The binder covers the edge and face of a beta sheet, together with a neighbouring helix, on an SgcJ/EcaC family oxidoreductase. This surface mixes exposed backbone, charged side chains and hydrophobic patches. The binder is an antibody Fv. All structures and binding effects here come from computation, not measurement.

Target: MSVSIAQAGPKEDAARLVERWSKAFADADLDGIVSLYAPEATMIGTFGKVVMTKPEQIRKYFEATILNSRPNTVALQSAETLLIDERTVVLAGFDTISGVMKDGQPYSSVGRVTFVIAKQGSDWKIVHLHRSPLPKT

Starting design: VH: QVQLVQSGAEVKKPGSSVKVSCKASGYTLDNPSTNWVRQAPGQGLEWMGRVNLNNGQTDYAEKFKKRVTITADKSTSTAYMELSSLRSEDTAVYYCARLNDEVFGWAYWGQGTLVTVSS VL: EIVLTQSPDFQSVTPKEKVTITCSANSAVEFVYWYQQKPDQSPKLWVHGTTNLASGVPSRFSGSGSGTDFTLTINSLEAEDAATYYCHHQGILTSTFGGGTKVEIK

Numbering runs sequentially along each chain. Binder residues carry VH or VL, and unprefixed residues belong to the target. At the start, the first two VH loops gather around E80, with the second extending to L83 and K11. The third lies against Q77 and F94, while VL reaches from A75 to the helix around A15.

Round 1 makes the swaps VH N55->L/VH T58->A. The asparagine only grazes L82, and the threonine's backbone hydrogen-bonds to K11. In this binder, the pair is predicted to improve binding, and the variant becomes the working design. VH L55 packs against L82, and VH R50 gains a salt bridge to E80, although hydrogen bonds to K11 and E80 are lost. Better hydrophobic cover of L82 may contribute.

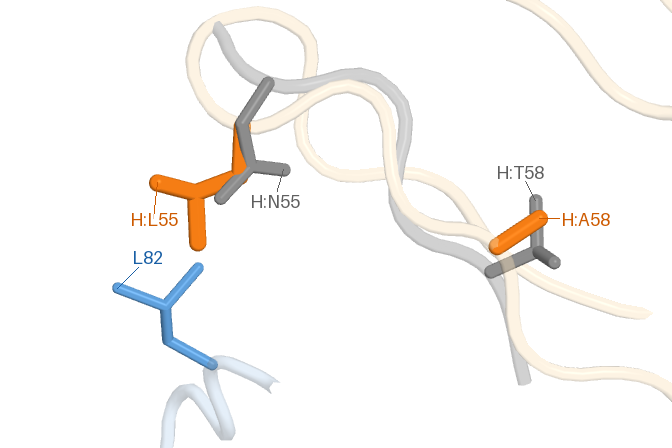
VH N55->L/VH T58->A is shown with L82, with old side chains in gray, new ones in orange and the target in blue. Each close-up shows one of several predicted models, with close polar atoms joined by dashes; some don't hold up in repeat predictions, and the text doesn't count them.

Round 2 tries VH N31->H/VH L55->H, replacing a light touch on E80 and the packing against L82. The predicted change in binding is an increase, and both swaps stay. VH H55 still covers L82 and adds a hydrogen bond to the T81 backbone, while VH H31 remains peripheral. At E80, VH S33 regains hydrogen bonding and VH R50 loses its salt bridge. Histidine probably suits this strand because it can both pack and bond.

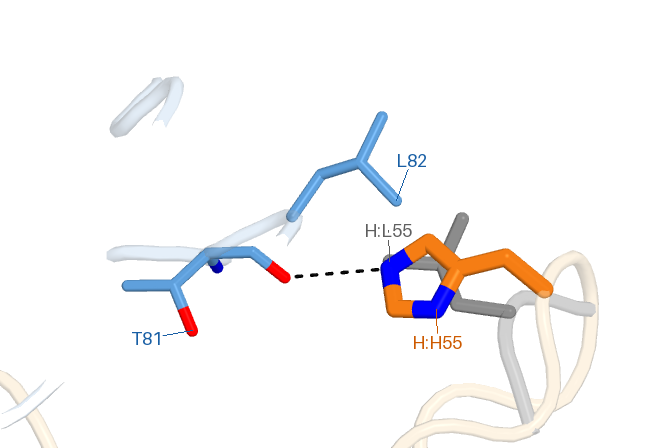
VH L55->H is shown beside T81 and L82.

Round 3 introduces VH H31->S/VL V32->M. The histidine brushes S78 and E80, and the valine has no lasting target contact. The computed verdict is little difference, so the working design stands. VH S31 hydrogen-bonds to E80, perhaps merely replacing a bond to water, and the methionine stays off the target.

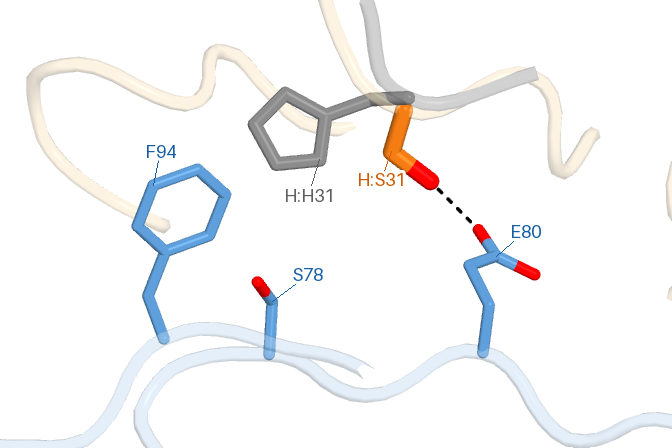
VH H31->S is shown with S78, E80 and F94.

Round 4 combines VH D101->M/VL E30->K/VL Q90->K. The aspartate makes no steady contact, the glutamate bonds to T73 and rests on T73 and A75, and the glutamine skims L76 and Q77. The modelled interface becomes stronger, and all three swaps carry forward. VH M101 packs against F94, VL K90 hydrogen-bonds to the Q77 backbone, and VL K30 keeps the A75 contact. Covering an aromatic ring and satisfying a backbone carbonyl are plausible gains, though their shares cannot be separated.

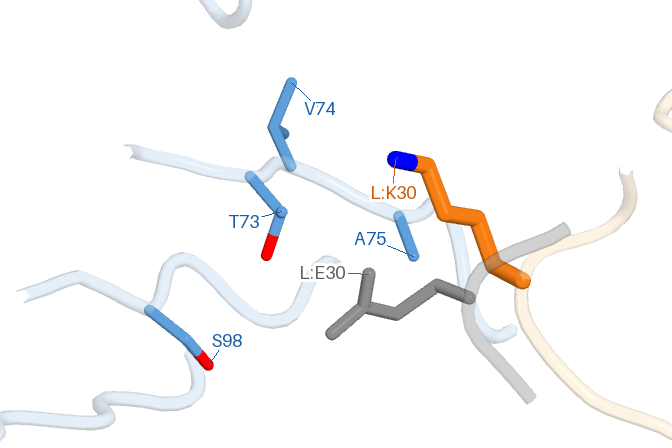
VL E30->K is shown with T73, V74, A75 and S98.

Round 5 tests VH A58->V/VH F104->N. The alanine grazes K11, while the phenylalanine lies across Q77, S78 and F94. The predicted effect is strongly detrimental, and the pair is dropped. VH N104 touches Q77 and bonds to S78 but leaves F94, and VH V58 remains marginal. A small polar group probably cannot replace the ring's packing.

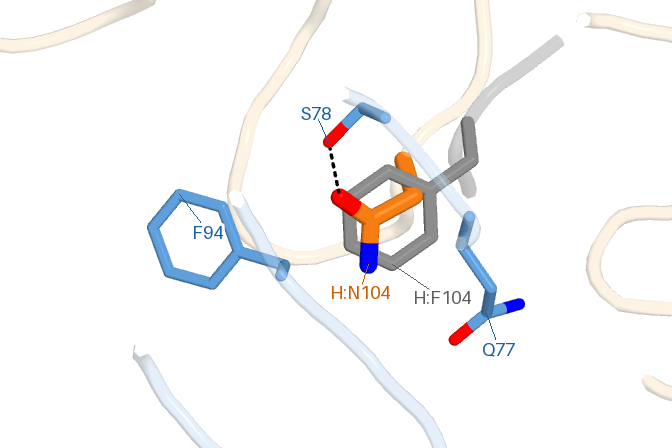
VH F104->N is shown with Q77, S78 and F94.

Round 6 makes VH P32->L/VH S33->R, where the proline brushes E80 and the serine hydrogen-bonds to it. Introduced together, these swaps are predicted to impair binding, and neither stays. The leucine loses touch with the target. The arginine forms a salt bridge with E80 and bonds to the A79 backbone, but the bonds from VH R50 to A79 and VH H55 to T81 disappear. Its bulk may displace well-placed neighbours.

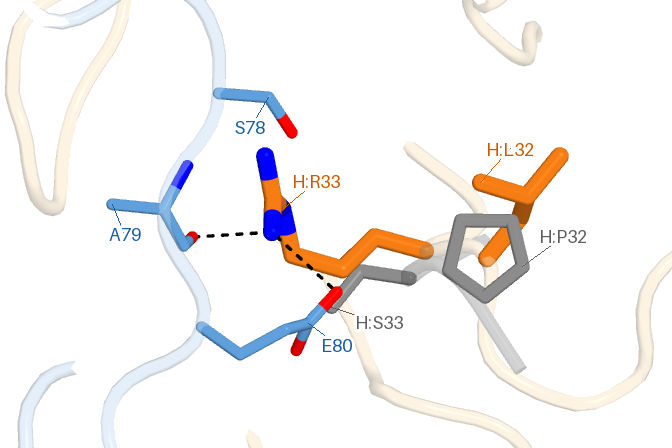
VH P32->L/VH S33->R is shown along S78, A79 and E80.

Round 7 tries VH S33->R/VH A58->Q/VL K30->F. The old residues respectively bond to E80, skim K11 and rest on A75. The computed verdict is worse, leaving the working design unchanged. The arginine engages S78, A79 and E80, the VH Q58 backbone bonds to K11, and VL F30 covers T73 and A75. Yet VH R50 and VH H55 again lose their bonds to the strand, which may outweigh the additions.

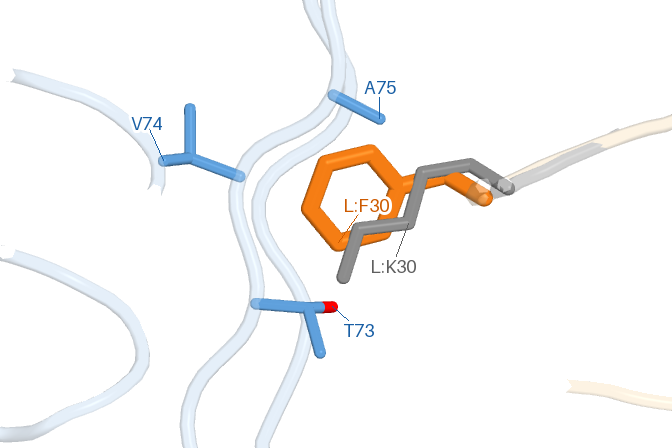
VL K30->F is shown with T73, V74 and A75.

Round 8 introduces VH D30->T/VH H31->S/VL S95->A. Of the old residues, only the histidine reaches the target, lightly touching E80. Predicted binding increases, and this becomes the working design. The new side chains add no contacts, but VH P32 now packs against E80, VH F104 against V110 and VL F31 against T96. The benefit may come indirectly from loops settling, and the contacts do not reveal which swap is responsible.

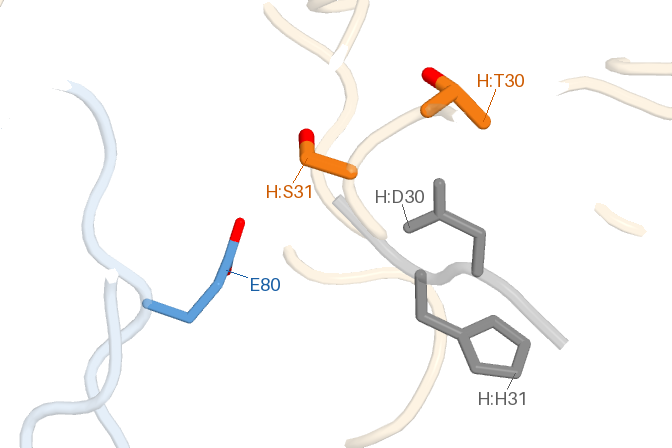
VH D30->T/VH H31->S is shown near E80, with the old binder laid onto the new pose.

Round 9 combines VH N52->K/VL I92->S/VL L93->Y. The asparagine bonds to E80, the isoleucine nestles among A15, V18, L76 and L91, and the leucine lies against K11, E12, A15 and T81. The modelled interface becomes much weaker, and the variant is discarded. No reliable pose emerges, so its contacts are unknown. Serine may strip away hydrophobic packing while the two larger residues crowd their sites.

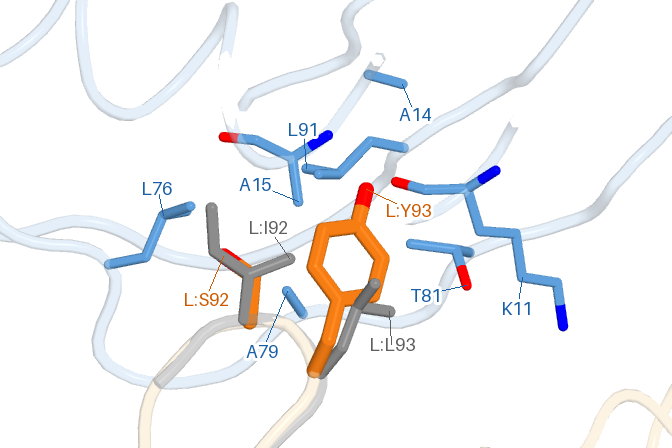
VL I92->S/VL L93->Y is laid onto the earlier design's pose, near K11, A15, L76, T81 and L91.

Round 10 tests VH A58->M/VL L93->V. The alanine grazes K11, and the leucine spans K11, E12, A15 and T81. The predicted effect is detrimental, so neither swap is kept. VL V93 holds K11 and E12 but misses A15 and T81, VH M58 stays marginal, and VH R50 loses its bond to A79. Valine seems too short to bridge helix and strand.

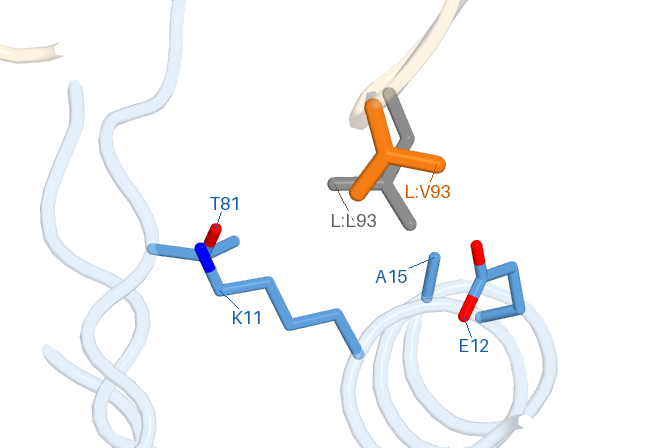
VL L93->V is shown with K11, E12, A15 and T81.

Round 11 makes VH P32->F/VH Q57->S/VH M101->E. The proline rests on E80, the glutamine packs against and bonds to K11 and L83, and the methionine covers F94. In this binder, the set is predicted to impair binding severely and is dropped. VH F32 scarcely reaches E80, VH S57 keeps only the K11 bond, and VH E101 leaves the target. Lost packing at all three sites is the likely cost.

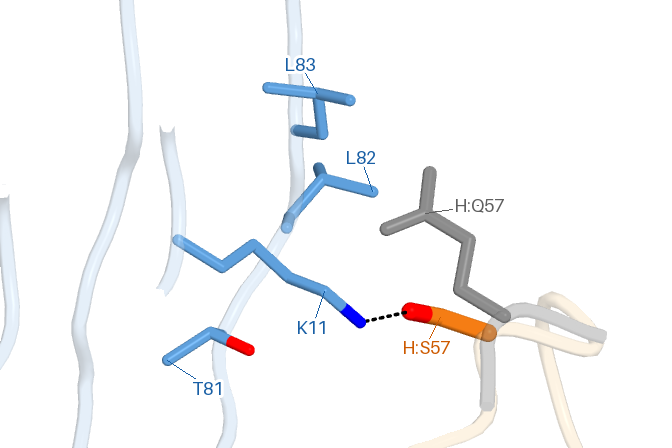
VH Q57->S is shown with K11, T81, L82 and L83.

Round 12 tries VH S33->R/VH M101->H, replacing residues that bond to E80 and pack against F94, respectively. The predicted change is a large decrease in binding, and the working design stands. The arginine again engages S78, A79 and E80 while VH R50 loses A79. VH H101 only brushes F94, and VH Q57 lets go of K11. Disturbed strand bonding and poorer cover of F94 probably add together.

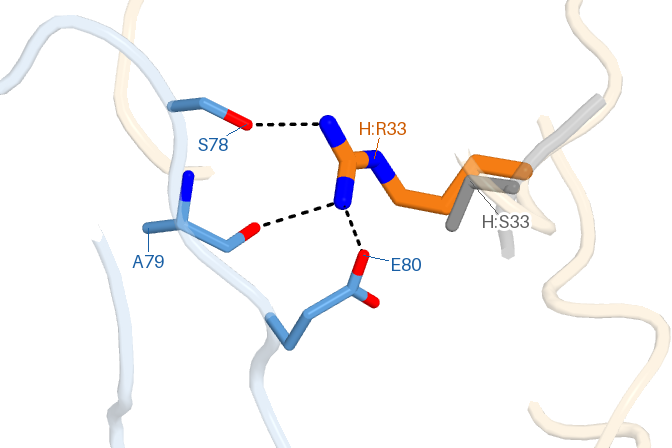
VH S33->R is shown with S78, A79 and E80.

Round 13 introduces VH L99->F/VL L93->I. The VH leucine rests on S78, and the VL leucine on K11, E12, A15 and T81. The computed verdict is worse, and both leucines stay. VH F99 keeps S78, but VL I93 loses E12, and VL Y33 and VL K90 lose their hydrogen bonds to Q77. Even conservative changes of shape can apparently unsettle nearby polar contacts.

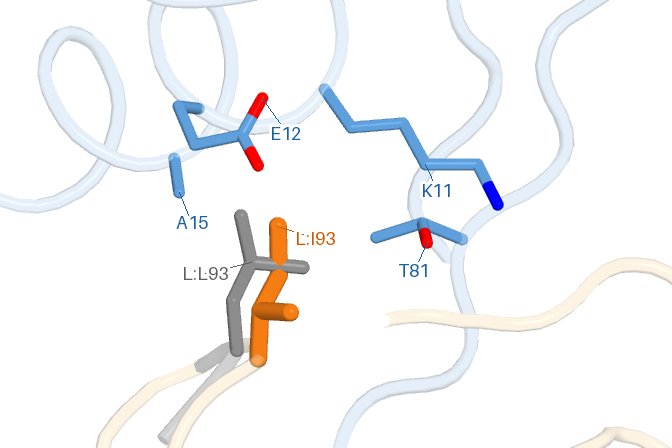
VL L93->I is shown with K11, E12, A15 and T81.

Round 14 pairs VH A58->K/VL K90->R. The alanine skims K11, and the old lysine bonds to the Q77 backbone. The modelled interface becomes weaker, so the pair is set aside. Both contacts survive and others appear, leaving the result unexplained by contacts alone. Repulsion between VH K58 and K11 is one possibility.

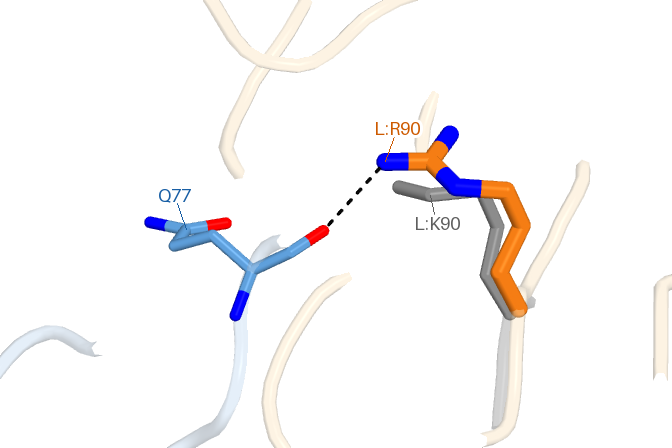
VL K90->R is shown beside Q77.

Round 15 tests VH D59->Y/VL F31->Q. The aspartate forms a salt bridge with K11, and the phenylalanine covers A75, Q77 and T96. The predicted effect is roughly neutral, and the working design is retained. VH Y59 packs against and bonds to E12, VL Q31 bonds to Q77, and VH R50 gains a salt bridge to E80. These interactions may offset those surrendered.

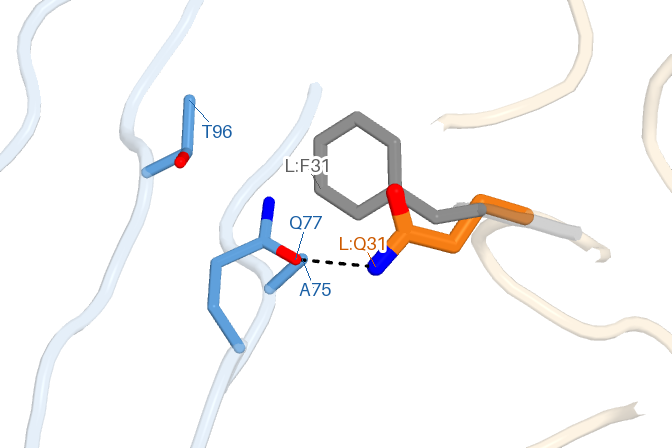
VL F31->Q is shown with A75, Q77 and T96.

Round 16 makes VH D59->S/VH F104->L. The aspartate pairs with K11, and the ring spans Q77, S78, F94 and V110. Together the swaps are predicted to impair binding greatly, and they are rejected. VH S59 makes no lasting contact, while VH L104 reaches only Q77 and F94. The likely reason is that nothing replaces the lost salt bridge and packing.

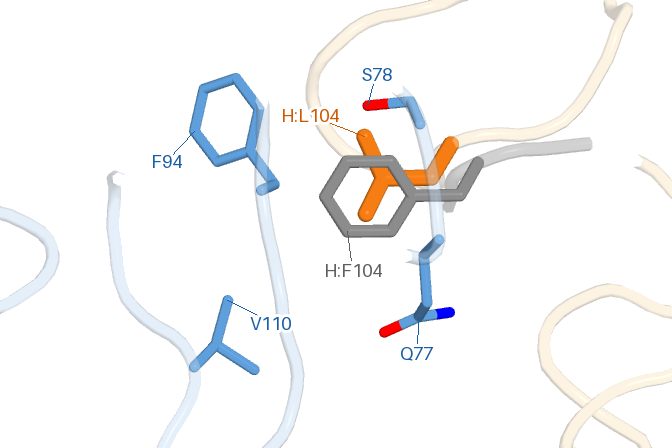
VH F104->L is shown with Q77, S78, F94 and V110.

Round 17 combines VH S31->Q/VL F31->V/VL I92->V. The serine grazes E80, the phenylalanine covers A75, Q77 and T96, and the isoleucine meets A15, V18, L76 and L91. Predicted binding decreases, and the swaps are dropped. VH Q31 packs against E80, but VL V31 only skims A75 and Q77, and VL V92 loses V18 and L91. The valines probably underfill their sites.

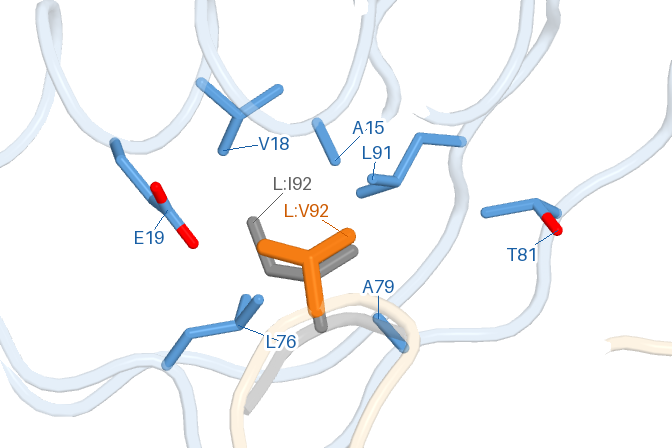
VL I92->V is shown with nearby residues including A15, V18, L76 and L91.

The best design is the working design from round 8, which is predicted to bind far better than the start and has a confidently modelled interface. Its net swaps are VH D30->T/N31->S/N55->H/T58->A/D101->M and VL E30->K/Q90->K/S95->A.

Final design: VH: QVQLVQSGAEVKKPGSSVKVSCKASGYTLTSPSTNWVRQAPGQGLEWMGRVNLNHGQADYAEKFKKRVTITADKSTSTAYMELSSLRSEDTAVYYCARLNMEVFGWAYWGQGTLVTVSS VL: EIVLTQSPDFQSVTPKEKVTITCSANSAVKFVYWYQQKPDQSPKLWVHGTTNLASGVPSRFSGSGSGTDFTLTINSLEAEDAATYYCHHKGILTATFGGGTKVEIK

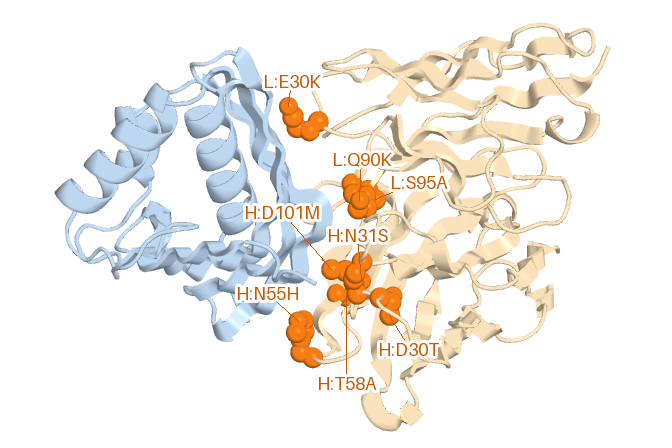
The final complex is shown with the target in pale blue, the binder in pale orange and side chains that differ from the start as orange spheres.

Because every round changes several residues, the preferences at single positions remain inferences. The predictions favor hydrophobic side chains that fill their sites: phenylalanine at VH 104 and methionine at VH 101 over F94, and isoleucine at VL 92 and leucine at VL 93 between helix and sheet. They also favor hydrogen bonds to the exposed backbone, from VL K90 to Q77, VH R50 to A79, VH H55 to T81 and VH Q57 to L83. The compact polar residues VH S33 and VH N52 suit E80. VH D59 and VL F31 tolerate joint replacement when new contacts compensate.

The predictions disfavor shrinking the hydrophobic anchors or making them polar, and every variant with arginine at VH 33 or an enlargement of VH A58 fares worse. Above all, they favor adding contacts in ways that preserve the backbone bonding along the strand and the packing on either side of it.